Antibody Fv substitutions at a loop and helix site on an HNH nuclease domain-containing protein

This site on an HNH nuclease domain-containing protein poses a mixed chemical problem. A loop with exposed backbone and hydrophobic side chains lies beside helices rich in charged and amide groups, so a binder must cover nonpolar surface while satisfying its polar neighbours.

Target sequence: MNNRKKRDNKLYSVTRKQAYERDNGQCVICGYRAEQCHHIVFRSQGGLSDLRNLACLCMQCHNQAHGVFAKEIRKHLLEEIEKRTDEYEKMQN

Starting Fv: VH: QVQLQESGPGLVKPSETLSLTCTVSGFSLSFYGLHWVRQAPGKGLEWLGVIYWSGGTDYNTPFTSRLTISVDTSKNQFSLKLSSVTAADTAVYYCARAIFHIFLHWGQGTLVTVSS VL: EIVLTQSPDFQSVTPKEKVTITCRASQSVRFNLHWYQQKPDQSPKLLIKHTSELYSGIPSRFSGSGSGTDFTLTINSLEAEDAATYYCQQVNSYPYTFGQGTKLEIK

Here is the predicted structure of the unmutated complex.
Amino acid sequence: MNNRKKRDNKLYSVTRKQAYERDNGQCVICGYRAEQCHHIVFRSQGGLSDLRNLACLCMQCHNQAHGVFAKEIRKHLLEEIEKRTDEYEKMQN
Amino acid sequence: QVQLQESGPGLVKPSETLSLTCTVSGFSLSFYGLHWVRQAPGKGLEWLGVIYWSGGTDYNTPFTSRLTISVDTSKNQFSLKLSSVTAADTAVYYCARAIFHIFLHWGQGTLVTVSS
Amino acid sequence: EIVLTQSPDFQSVTPKEKVTITCRASQSVRFNLHWYQQKPDQSPKLLIKHTSELYSGIPSRFSGSGSGTDFTLTINSLEAEDAATYYCQQVNSYPYTFGQGTKLEIK
């Protein structure tokens, strides 16, 4: 594991918890319980663990995010998560 | 152009089962929740429950014993069944599509009257 | 169950006036609060999502603020077309709940 990946893993250990708090333990798409923390831009595509690249999803929505609708879902998630994170950060201050 | 259309009988007798269908069109993605909301005449909005495209459901507490929401993904249809109805169940019933927990699209509503 | 209490229940208002509607939650809903407008014989229409985000196509005279348990919908310069009933909705936890509604009428 290279140094960049090690730094991102340390970031993820913090931002994963923040994503669950921001998303209230729910899938941000459909409202079912969160079953994983999804990287909106995939790690395999260079996506990092910044909070604005993370969304809690249920398994059904996560599977769709990796399926034929991946590009459209990514676009909508980035827009929604940006706004949710703006509101979340206001609450932290 | 997402459209939702409620359909079903407008009159139901007390003690019988109220049955409604919501048909969804103009929607190519299957990642949403379909909600049922009702509004008694002159009253506010009451959330009844949700069905997810996977078939899972969550119901409002007073309705857990009487309410069934189901989906037919091959027809893009969702159904509501409310058993043992009384006059208190008289309301306009809406289906609404939520994405990101936001009720962006509502059907026009259908009035169901519970009367002998 | 999270109870949302709106204030006022009813207000008769003059055009061009500033109108403030409050929504108070029985427990924190964080930022998971939306505002809807409903005109007679119509379905509800989204105005504001996530406490303060104006939905596309909604006039800028509408705004929202608050967090946690206390939320406000403001109409800065009321227009006649704004006569309607307004509802807050929490989506922080099931069951989702609505406030009892605030009816605005034009004097």
């Amino acid at each position: 594991m290279n140094n960049r990946k090690k730094r991102d893993n340390k970031l993820y250990s913090v931002t994963r918890k923040q994503a669950y708090e921001r998303d209230n333990g729910q899938c941000v798409i459909c409202g079912y319980r969160a079953e994983q923390c999804h990287h909106i831009v995939f790690r395999s595509q260079g996506g990092l663990s910044d909070l604005r690249n993370l969304a809690c999803l249920c398994m059904q929505c996560h599977n769709q995010a990796h399926g034929v609708f991946a590009k459209e879902i990514r676009k909508h998630l980035l827009e929604e998560i940006e706004k949710r994170t703006d509101e979340y950060e206001k609450m932290q201050n | 152009q997402v459209q939702l259309q409620e359909s079903g009988p407008g009159l139901v007798k007390p003690s019988e089962t109220l049955s409604l269908t919501c048909t969804v069109s103009g929607f190519s993605l299957s990642f949403y929740g379909l909600h049922w909301v009702r509004q008694a005449p002159g009253k506010g909005l009451e959330w009844l429950g949700v069905i997810y495209w996977s078939g899972g459901t969550d119901y409002n507490t007073p309705f857990t014993s009487r309410l069934t929401i189901s989906v037919d993904t091959s027809k893009n249809q969702f159904s509501l069944k409310l058993s043992s109805v009384t006059a208190a169940d008289t309301a306009v019933y809406y289906c609404a599509r939520a994405i990101f927990h936001i009720f962006l699209h509502w059907g026009q509503g259908t009035l169901v009257t519970v009367s002998s | 169950e999270i109870v949302l209490t709106q204030s006022p229940d009813f207000q008769s208002v003059t055009p061009k006036e500033k109108v403030t509607i409050t929504c108070r939650a029985s427990q924190s809903v964080r930022f998971n609060l939306h505002w809807y407008q409903q005109k007679p014989d119509q379905s509800p229409k989204l105005l504001i999502k996530h406490t303060s985000e104006l939905y596309s196509g909604i006039p800028s005279r509408f705004s929202g603020s608050g967090s946690g348990t206390d939320f406000t919908l403001t109409i800065n310069s009321l227009e006649a077309e704004d006569a309607a009933t307004y509802y807050c909705q929490q989506v922080n936890s099931y069951p989702y709940t609505f406030g009892q509604g605030t009816k605005l009428e034009i004097k």

Every structure and binding outcome here comes from prediction, not measurement. H: and L: mark the binder's heavy and light chains, unprefixed residues are the target's, and numbering runs sequentially along each chain. Each mutant is built on and compared with the current lead, initially the starting Fv.

Mutant 1 combines H:F100M and L:H50Y. In CDR-H3, H:F100 lies against V28, I29, H76, L77 and E80, while L:H50 in CDR-L2 hydrogen-bonds to E80 and contacts R84. The pair is predicted to be strongly affinity-reducing. No reliable bound structure emerges, leaving the cause unresolved.

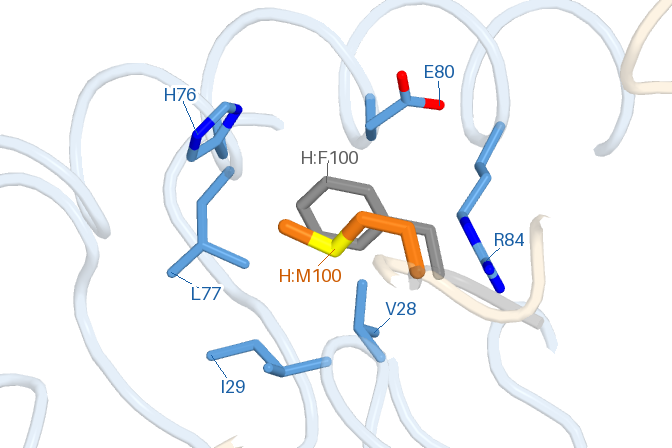
H:F100M is shown with the old side chain in gray, the new in orange, and target residues including V28, I29, H76 and E80 in blue. These views use one predicted model apiece and draw its polar contacts as dashes; the discussion ignores those that don't recur across predictions.

Mutant 2 makes H:Y52F and H:W53S in CDR-H2. H:Y52 covers C30, G31 and Y32, whereas H:W53 has no stable target contact. The predicted outcome is a large gain in binding, and this becomes the current lead. H:F52 keeps the same partners and H:S53 grazes Q60. H:S30, H:S54 and H:I99 gain contact with Q64, Y32 and I29 respectively, although H:F100 loses L77 and H:H101 its hydrogen bond to G31. Shedding bulk may let the loops settle closer, but neither substitution is isolated.

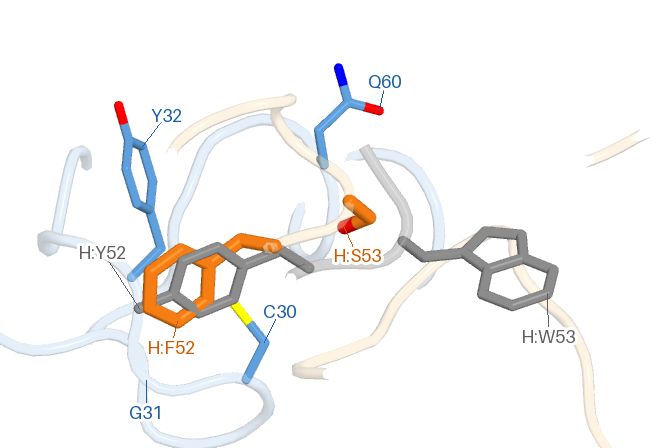
H:Y52F and H:W53S appear with C30, G31, Y32 and Q60.

Mutant 3 carries H:F31I and H:S54N. H:F31 in CDR-H1 contacts I29, Q64 and F69, and H:S54 meets Y32. Computed binding strength seems level with the current lead, which is kept. The isoleucine exchanges F69 for C61 and I73, and the asparagine adds Q60, suggesting comparable alternative packing.

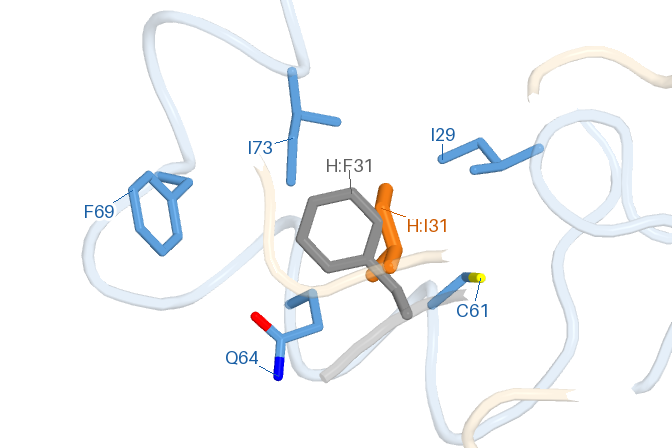
H:F31I is drawn with I29, C61, Q64, F69 and I73.

Mutant 4 pairs H:G33T in CDR-H1 with L:S93A in CDR-L3, where the original residues only brush C30 and Q26 respectively. The pair appears highly detrimental to predicted binding. The threonine presses against C30, and despite gains elsewhere, H:F52 loses G31, H:S54 loses Y32 and H:I99 loses I29. A branched side chain here may displace neighbouring loops.

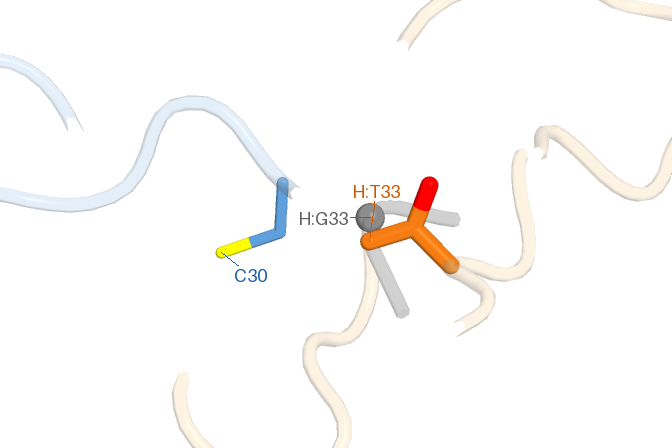
H:G33T is shown beside C30.

Mutant 5 introduces H:S30Q and H:F100S. H:S30 in CDR-H1 touches Q64, and H:F100 sits among V28, I29, H76 and E80. The direction of predicted binding is steeply downward. H:Q30 hydrogen-bonds to Q64, and H:S100 to H76 and the V28 backbone, but CDR-H3 loses packing against V28 and I29. The new polar bonds probably cannot replace buried nonpolar surface.

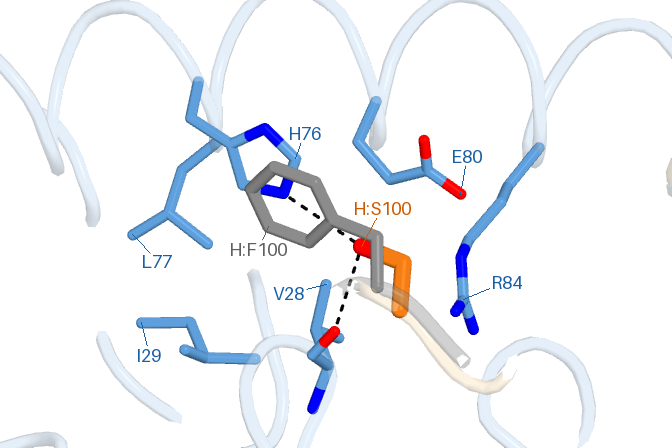
H:F100S appears with V28, I29, H76 and E80.

Mutant 6 contains H:F31L and L:F31Y. H:F31 contacts I29, Q64 and F69, while L:F31 in CDR-L1 rests against R84, E87, Y88 and M91. The change is modelled as affinity-reducing. The leucine retains only Q64, and the tyrosine hydrogen-bonds to the R22 backbone but leaves R84 and Y88. Reduced packing at either position could be responsible.

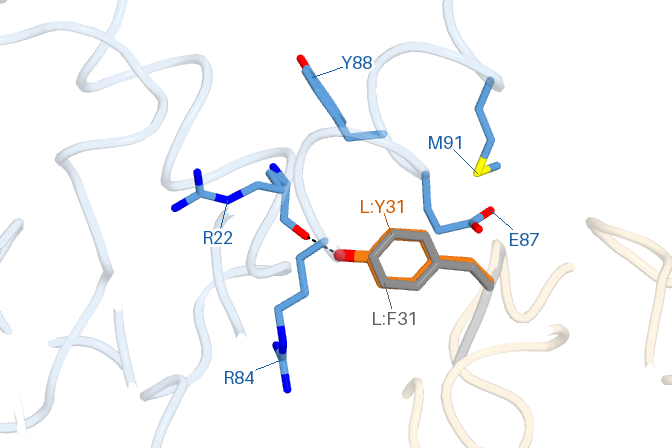
L:F31Y is drawn with R22, R84, E87, Y88 and M91.

Mutant 7 applies H:S30T at the Q64 contact and H:F52N at the ring covering C30, G31 and Y32. The computed outcome is a large loss of binding. The complex cannot be modelled with confidence, so blaming the missing ring is conjecture.

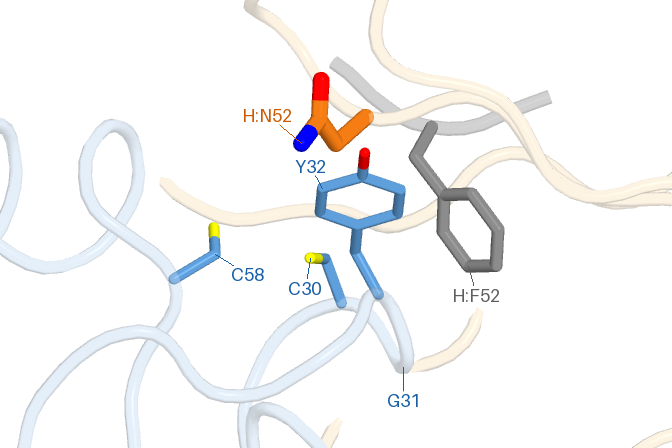
H:F52N is shown with C30, G31, Y32 and C58.

Mutant 8 combines H:F100D and L:R30K. H:F100 contacts V28, I29, H76 and E80, while L:R30 in CDR-L1 touches M91 and hydrogen-bonds to the E21 and R22 backbones. Predicted binding strength seems far below that of the current lead. The aspartate bonds to H76 but gives up packing against V28 and I29, and its charge probably repels nearby E80. The lysine exchanges R22 for N24.

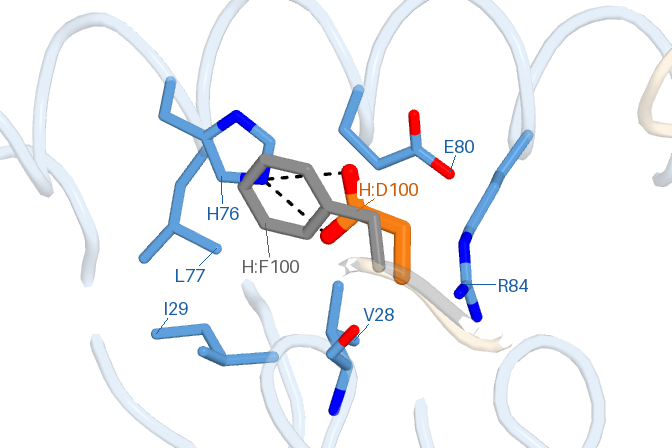
H:F100D appears with V28, I29, H76 and E80.

Mutant 9 makes H:F52I and L:H50W, replacing the ring over C30, G31 and Y32 and the histidine bonded to E80. The pair appears severely detrimental to modelled binding. No dependable placement results. Either lost flat packing or added tryptophan bulk might be responsible.

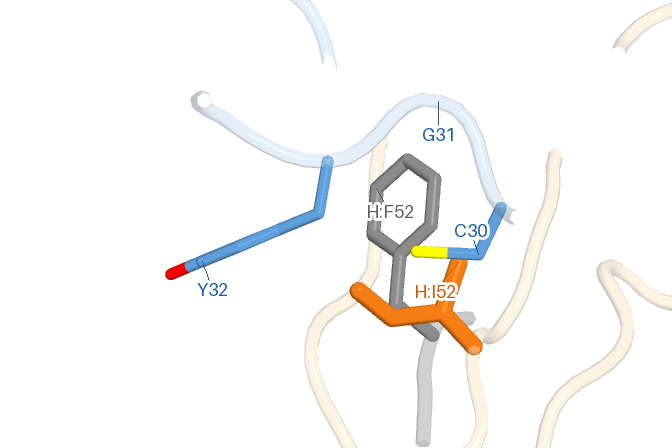
H:F52I is drawn with C30, G31 and Y32.

Mutant 10 carries H:H101L and L:R30K. H:H101 in CDR-H3 contacts Q26, V28 and G31 and hydrogen-bonds to the C27 backbone, while L:R30 engages E21, R22 and M91. Predicted binding moves in neither direction, and the current lead stays. The leucine only skims the loop, and the lysine again exchanges R22 for N24. New hydrogen bonds from L:H50 to R84 and from the L:V91 backbone to Q26 may compensate. Tolerance of L:R30K here points to H:F100D as the likelier problem in mutant 8.

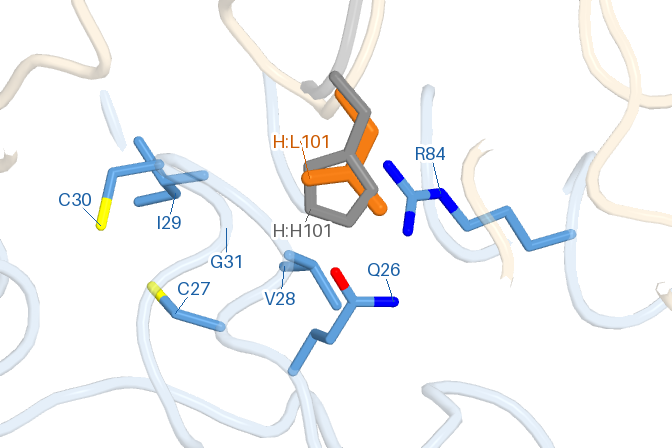
H:H101L is shown with Q26 through G31 and R84.

Mutant 11 pairs L:R30Y with L:S52Q. L:R30 engages E21, R22 and M91, and L:S52 in CDR-L2 just reaches E87. The change is expected to be sharply affinity-reducing. The glutamine hydrogen-bonds to E87, but the tyrosine keeps only M91. Unlike arginine or lysine, it makes no bond to the target backbone, which may explain the decline.

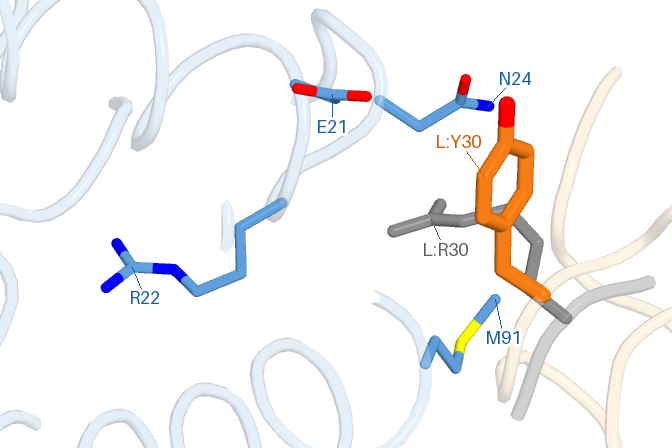
L:R30Y appears with E21, R22, N24 and M91.

Mutant 12 introduces H:S30Q and L:Y96R. H:S30 contacts Q64, and L:Y96 in CDR-L3 grazes Q26. The predicted outcome is a gain in binding, and both substitutions join the current lead. H:Q30 keeps the Q64 packing and adds a hydrogen bond, while L:R96 hydrogen-bonds to Q26. Long, flexible donors plausibly suit these amides, though the credit cannot be divided.

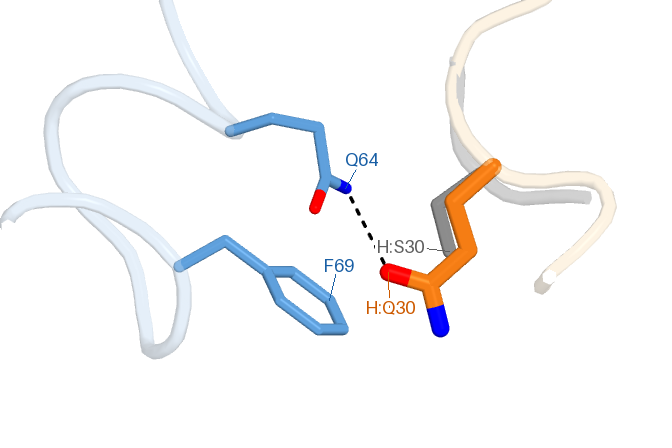
H:S30Q is drawn with Q64 and F69.

Mutant 13 contains H:F100S and L:N92V. H:F100 sits among V28, I29, H76 and E80, and L:N92 in CDR-L3 hydrogen-bonds to N24 and Q26. Modelled binding strength seems lower than for the current lead. The serine again trades hydrophobic packing for hydrogen bonds. The valine touches N24 without bonding to it, although L:R30 and L:N32 take up that role. The parallel with mutant 5 casts suspicion on the serine.

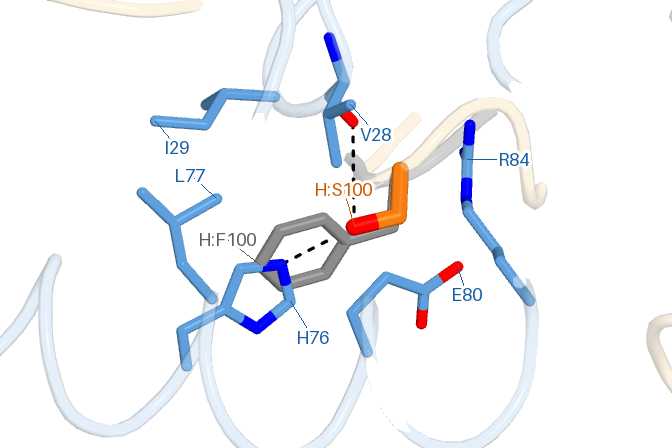
H:F100S is shown with V28, I29, H76 and E80.

Mutant 14 combines H:S54L, at the Y32 contact, with H:F100M, among V28, I29, H76 and E80. The pair appears strongly detrimental to computed binding. The leucine meets Q60 instead of Y32, while the methionine keeps the ring's partners and adds L77. These contacts do not readily explain so large a loss.

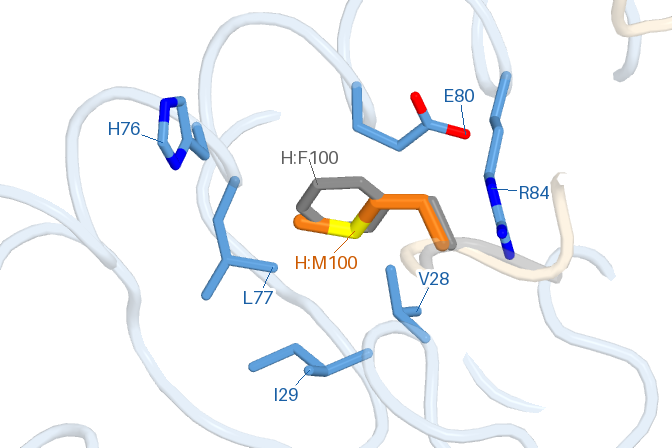
H:F100M appears with V28, I29, H76, L77 and E80.

Mutant 15 makes H:G33L and H:F100Y, enlarging the glycine near C30 and the ring between the target loop and H76 and E80. The predicted direction of binding is sharply downward. No trustworthy complex is obtained. Crowding at H:G33 would agree with mutant 4, but the added hydroxyl may also matter.

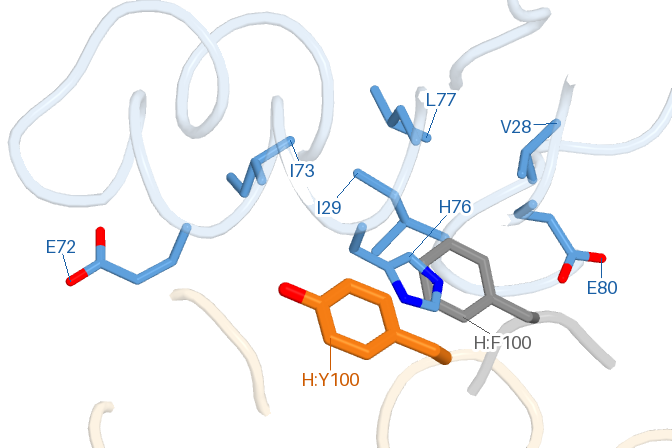
H:F100Y is drawn with V28, I29, E72, I73, H76, L77 and E80.

Mutant 16 carries H:A98L and H:H101L in CDR-H3. H:A98 brushes I29, while H:H101 contacts Q26 and G31 and bonds to the C27 backbone. The change is predicted to be affinity-neutral and is not retained. H:L98 skims I29 through G31, and H:L101 rests against V28. These contacts and a new L:V91 backbone bond to Q26 may offset lost hydrogen bonds to C27, E80 and R84.

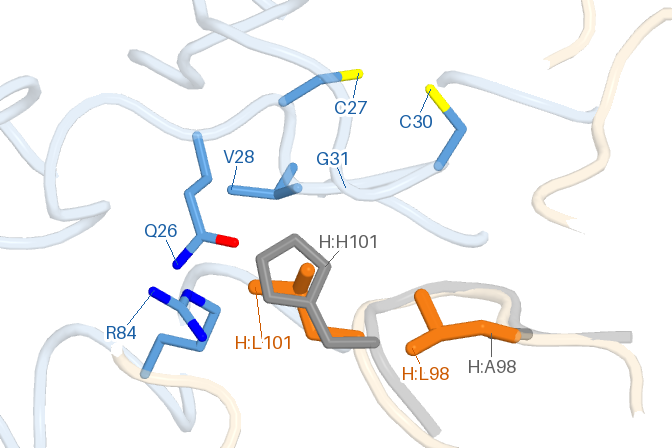
H:H101L and H:A98L are shown with Q26, C27, V28, C30, G31 and R84.

Mutant 17 pairs H:S54L with H:I99D in CDR-H3, replacing residues that contact Y32 and I29 respectively. The expected outcome is a loss of binding. The leucine again shifts to Q60, and the aspartate scarcely reaches I29. Either the missing Y32 contact or a charge beside hydrophobic I29 could account for it.

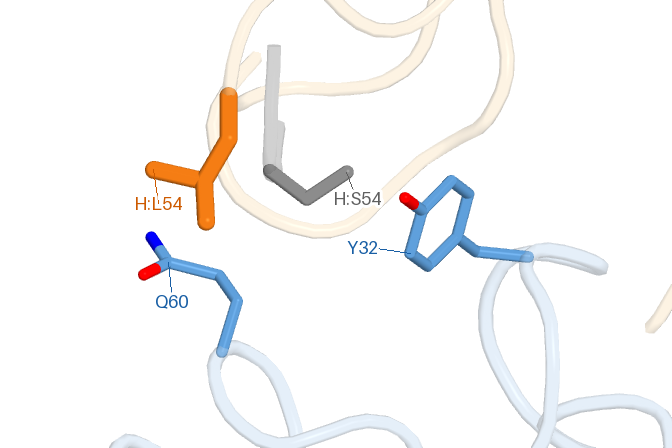
H:S54L appears with Y32 and Q60.

The best design overall is mutant 12, carrying H:S30Q, H:Y52F, H:W53S and L:Y96R. Its interface is modelled with confidence, and its predicted binding is far better than that of the starting Fv.

Final Fv: VH: QVQLQESGPGLVKPSETLSLTCTVSGFSLQFYGLHWVRQAPGKGLEWLGVIFSSGGTDYNTPFTSRLTISVDTSKNQFSLKLSSVTAADTAVYYCARAIFHIFLHWGQGTLVTVSS VL: EIVLTQSPDFQSVTPKEKVTITCRASQSVRFNLHWYQQKPDQSPKLLIKHTSELYSGIPSRFSGSGSGTDFTLTINSLEAEDAATYYCQQVNSYPRTFGQGTKLEIK

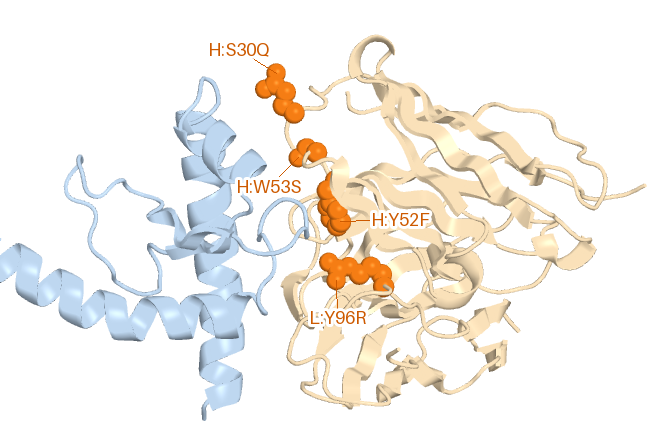
The whole final complex shows the target in pale blue, the binder in pale orange, and side chains that differ from the start as orange spheres.

Because substitutions come in pairs, preferences at single positions remain inferences. The predictions favor a hydrophobic centre over the target loop, with phenylalanine at H:100 against V28, I29, H76 and E80, an aromatic ring at H:52 over C30 through Y32, and isoleucine at H:99 beside I29. Nearby they favor small residues, namely glycine at H:33 and serine at H:53 and H:54. Around this centre they favor phenylalanine at L:31 against the helix, a basic side chain at L:30 near the E21 backbone, and hydrogen-bonding groups at H:30, L:50, L:92 and L:96 for Q64, E80, N24 and Q26 respectively. Isoleucine at H:31, asparagine at H:54 and leucine at H:98 and H:101 seem tolerated. The predictions disfavor replacing the central rings with polar or aliphatic groups, putting negative charge near E80 or I29, and adding bulk at H:33 or leucine at H:54.